# Reshaping a minibinder against an Rrf2 family regulator

The target was an Rrf2 family transcriptional regulator from Bacillota, possibly a single domain of it. Its site spanned helices, strands and loops, mixing hydrophobic and polar side chains.

Target: MLQEYFNGKGKIYSVTIMQFTMTTDYALRIVTYLSQKGDVVTTSQLSNELQIPMNYIPKIIKNLKNKKIIYAIEGVKGGYRLAKKPKSITLLDVILATETTMSFNKCLETNGTCSKNCQDSCAIRKILESLQNDMIHQLEKVTFSDLINKEFRDNI

Starting binder, 85 residues: GEERAALRIYREAARFGLPNAYRAARYYEKALRARSPRERRRYLRRARRYARKESRENNFFLAWLALREGYRELFIAFLSNYLLN

Every structure, gain and loss described here was computed, not measured. Swaps always refer to the binder, and each variant was compared with the incumbent, the best design so far.

## Round 1: R72N+L83V

R72 grazed target Q138, K141 and V142, while L83 rested on target L28 and R29. The variant was predicted to bind far worse than the incumbent. No reliable pose emerged. Valine's shorter reach and poorer helix propensity may have hurt, though asparagine could share the blame.

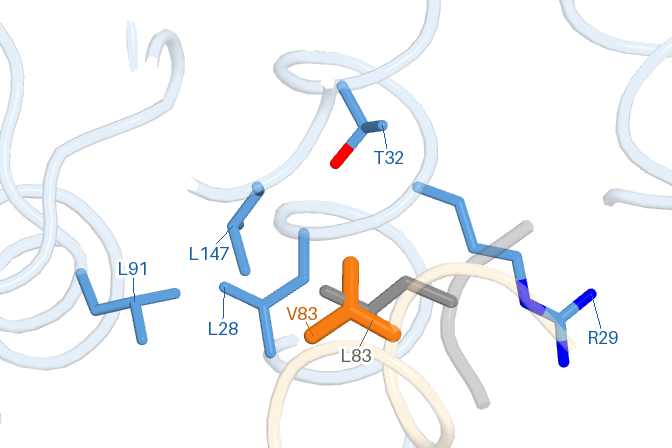
L83V near target L28, R29 and L147, with the old side chain gray, the new one orange and target residues blue. The close-ups each come from a single predicted structure, whose polar contacts are dashed; a bond that most other predictions lack is treated as absent in the text.

## Round 2: S80W+Y82H

S80 lay against target L147 and R153, and Y82 hydrogen-bonded to target D25. Carrying both swaps, the binder was expected to attach less firmly. Its placement was uncertain, but tryptophan may have crowded the serine's niche, or histidine fallen short of D25.

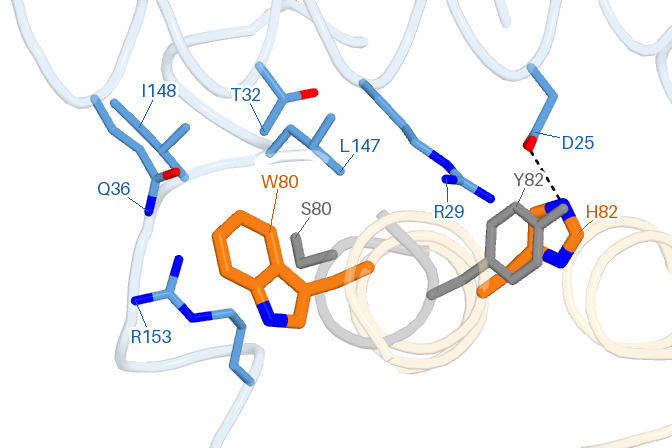
S80W+Y82H near target D25, R29, L147 and R153.

## Round 3: F16V+G17Y

F16 contacted target Y5 and V15, and the loop residue G17 brushed target Y5 and F6. The pair reduced predicted affinity. Without a trustworthy pose, I could only suspect that the loop needed glycine's flexibility or that valine fitted poorly.

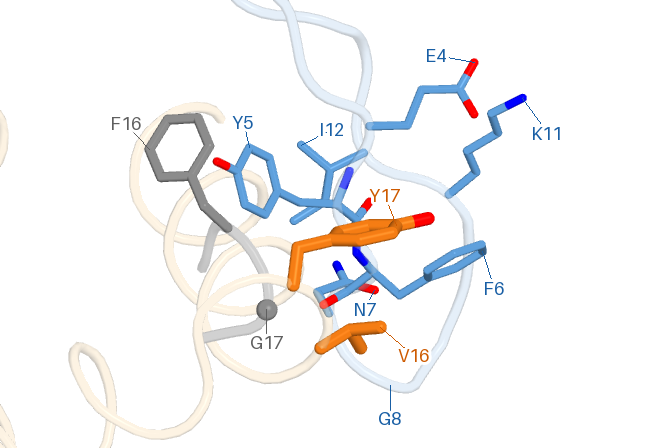
F16V+G17Y laid onto the earlier pose, near target E4, Y5 and F6.

## Round 4: G17M+A51V

Beside target Y5 and F6, G17 made only light contact, as A51 did with target I156. Weaker binding was predicted, again without a dependable pose. Both variants lacking G17 had lost ground, suggesting a backbone constraint, although neither isolated it.

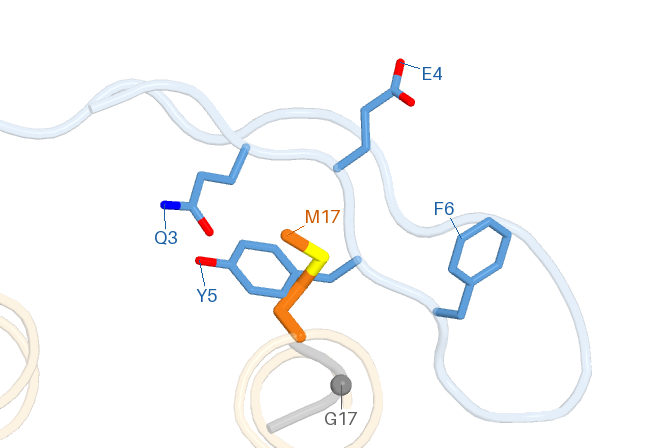
G17M laid onto the earlier pose, near target E4, Y5 and F6.

## Round 5: N81S+L84P

N81 skimmed target R153, and L84 leaned on target T32 and R153. According to the prediction, this variant bound far worse. It found no convincing pose. Proline, lacking an amide hydrogen, plausibly distorted the end of the binder's helix 5.

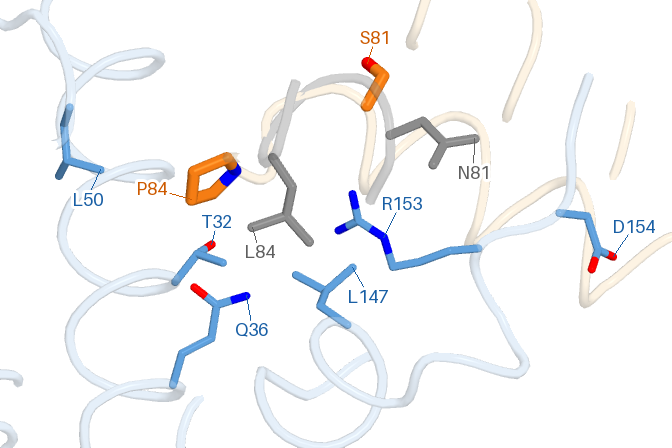
N81S+L84P near target T32, Q36 and R153.

## Round 6: L67N+S80L

L67 sat against target Q138, and S80 against target L147 and R153. With these swaps, the modelled binder attached much less firmly and could not be placed reliably. Leucine may have been too bulky at 80, while asparagine offered less nonpolar surface at 67.

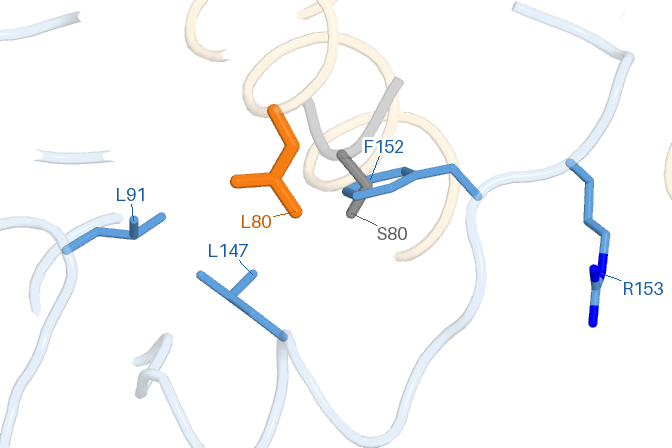
S80L near target L147, F152 and R153.

## Round 7: F75M+S80D

F75 covered target L91 and V142, with S80 still beside target L147 and R153. The swaps sharply reduced predicted affinity, leaving no credible pose. Aspartate might seem suited to R153, but partly burying its charge could have been costly, as could losing the ring at 75.

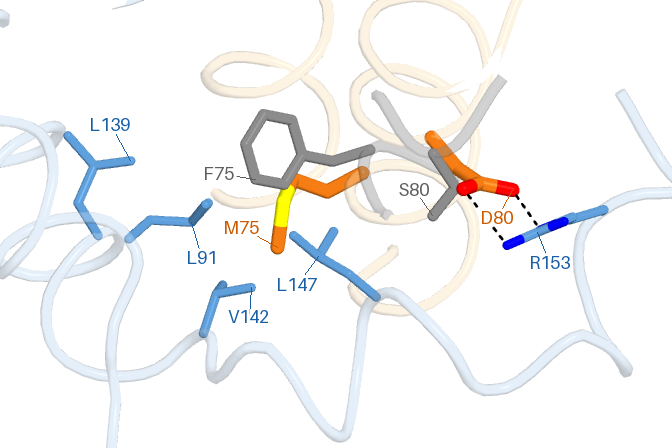
F75M+S80D near target L91, V142, L147 and R153.

## Round 8: E12L+A77G

E12 had no persistent partner on the target, and A77 touched target I156. The variant was expected to bind more strongly and became the incumbent. L12 made no steady contact either, G77 lightly met target F152, R153 and I156, and binder W64 picked up target I17. Removing a methyl may have let the helix settle, but the contacts did not clearly explain the gain.

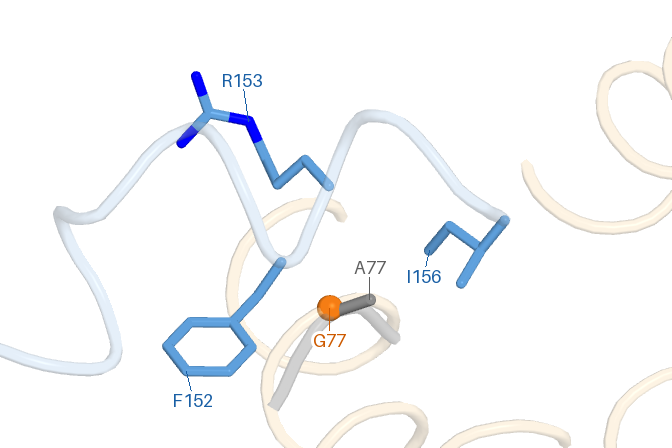
A77G near target F152, R153 and I156.

## Round 9: E2M+S80T

E2 rested on target N155, and S80 on target L147 and R153. The prediction put binding far below the incumbent's, with no secure pose. Threonine keeps a hydroxyl, so if position 80 was responsible, even an added methyl was unwelcome.

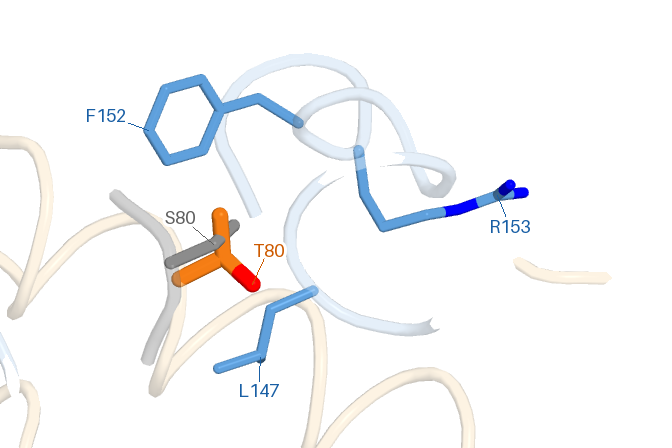
S80T near target L147, F152 and R153.

## Round 10: W64F+G77S

W64 hydrogen-bonded to the backbone of target T16 and nestled against target T16, I17, M18 and M135. G77 grazed target F152, R153 and I156. So altered, the binder was predicted to hold less firmly. The pose was unresolved, but phenylalanine is smaller and lacks the indole NH, a plausible cost alongside any crowding from serine.

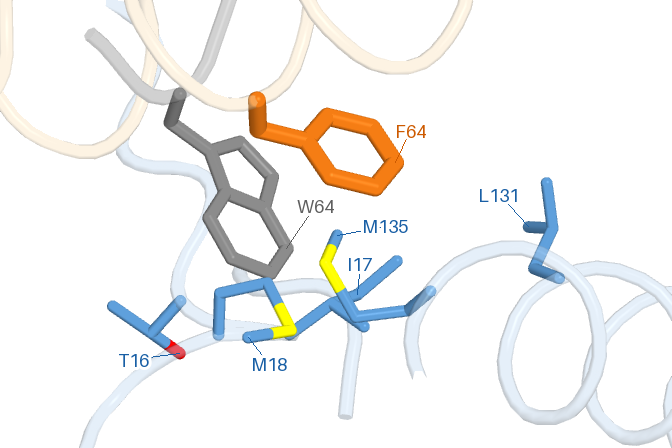
W64F near target T16, I17, M18 and M135.

## Round 11: E2K+L79M

E2 touched target N155, and L79 lay against target L91 and L147. Together the swaps enhanced predicted affinity, and both were kept. K2 hydrogen-bonded to the backbone of target D154, M79 retained L147 but not L91, and binder R72 gained a hydrogen bond to target Q138. Lysine may have suited this acidic stretch, or flexible methionine eased the packing.

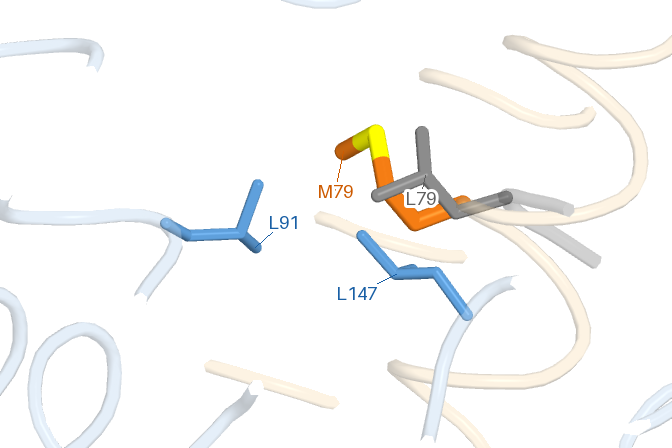
L79M near target L91 and L147.

## Round 12: F75W+Y82A

F75 contacted target L91, L139 and V142. Y82 hydrogen-bonded to target D25 and, through its backbone, to target R29. Much weaker binding was predicted. The pose shifted: W75 kept L139 and V142 but lost L91, A82 had no lasting contact, and binder R72 released target Q138. An oversized ring, a missing polar anchor, or both probably unseated the helix.

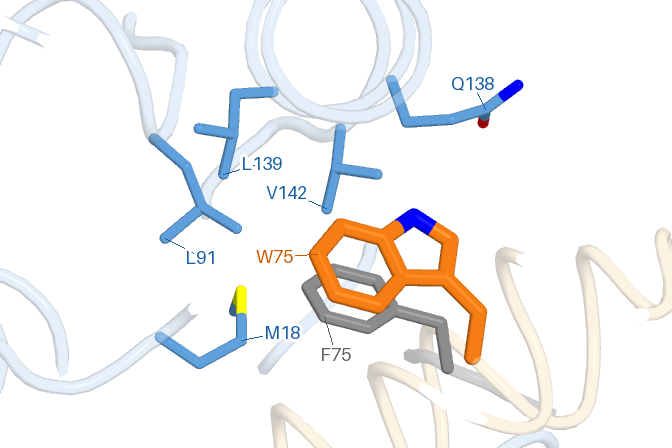
F75W near target L91, L139 and V142.

## Round 13: N58F+S80V

N58 had no regular target contact, whereas S80 now hydrogen-bonded to target R153 and the backbone of target L147. The modelled variant bound far worse and had no reliable pose. Valine has no hydroxyl for those bonds. Every replacement at 80 had been larger than serine and had lost, suggesting a tight space, though each came with another swap.

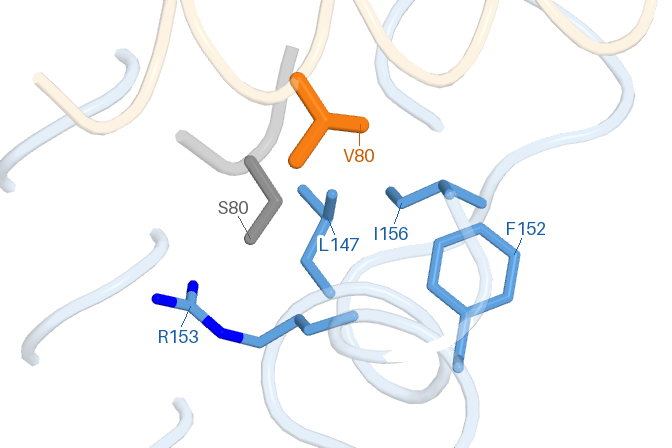
S80V near target L147, F152 and R153.

## Round 14: R68Q+E73D

R68 made no steady contact with the target, and E73 lay on target F152. Carrying these swaps, the binder was expected to attach much more firmly, and it became the incumbent. Q68 hydrogen-bonded to the backbone of target S14 and T16 and touched V15, while D73 kept F152. Binder L12 reached target Y13, although R72 lost target Q138. Glutamine's amide both donates and accepts hydrogen bonds, which suits an exposed strand edge. That seemed the likelier explanation, though the swaps were never separated.

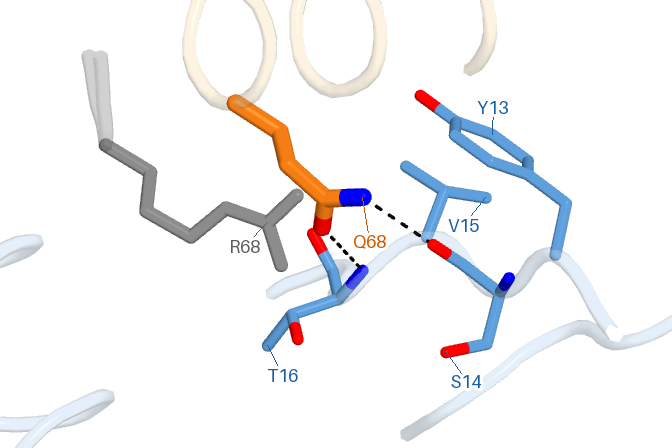
R68Q near target S14, V15 and T16.

## Round 15: A6V+F16K

A6 had no consistent target partner, while F16 spread across target Q3, E4, Y5, Y13 and V15. The pair enhanced predicted affinity and was kept. V6 brushed target N155 and I156, and K16 merely grazed target E4. Binder R72 regained target Q138, but K2 lost its hydrogen bonds to the target backbone, and binder R15 and R56 approached like charges. These mixed contacts did not explain the gain, although the ring at 16 was evidently dispensable here.

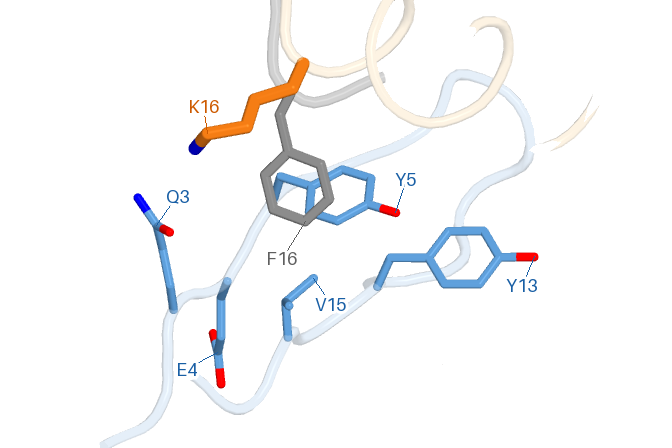
F16K near target E4, Y5, Y13 and V15.

## What the target wants

The best design carried E2K+A6V+E12L+F16K+R68Q+E73D+A77G+L79M. It was predicted to bind far better than the start, with a confidently modelled interface.

Final binder: GKERAVLRIYRLAARKGLPNAYRAARYYEKALRARSPRERRRYLRRARRYARKESRENNFFLAWLALQEGYRDLFIGFMSNYLLN

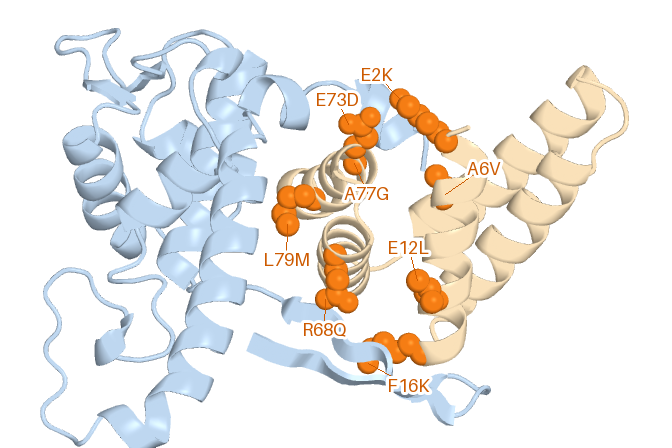
The final complex, with the target pale blue, the binder pale orange and side chains that differ from the start as orange spheres.

With the caution that every swap was tested in a pair, the predictions favored an interface carried by the binder's helices 4 and 5. Its hydrophobic center used aromatic F60 and W64 against target I17 and F20, F75 against target L91, L139 and V142, and nonpolar I76, M79 and L83 around target L147.

Around that center, they favored precise polar groups: glutamine at 68 for the backbone of target S14 and T16, a small serine at 80 for target L147 and R153, and tyrosine at 82 for target D25. Positions 2 and 16 accepted lysine, and glycine suited 77.

The changes to avoid, as far as the predictions could tell, were enlarging S80, replacing G17, exchanging the rings at 64, 75 or 82, shortening L67, R72 or L83, and putting proline near the end of helix 5.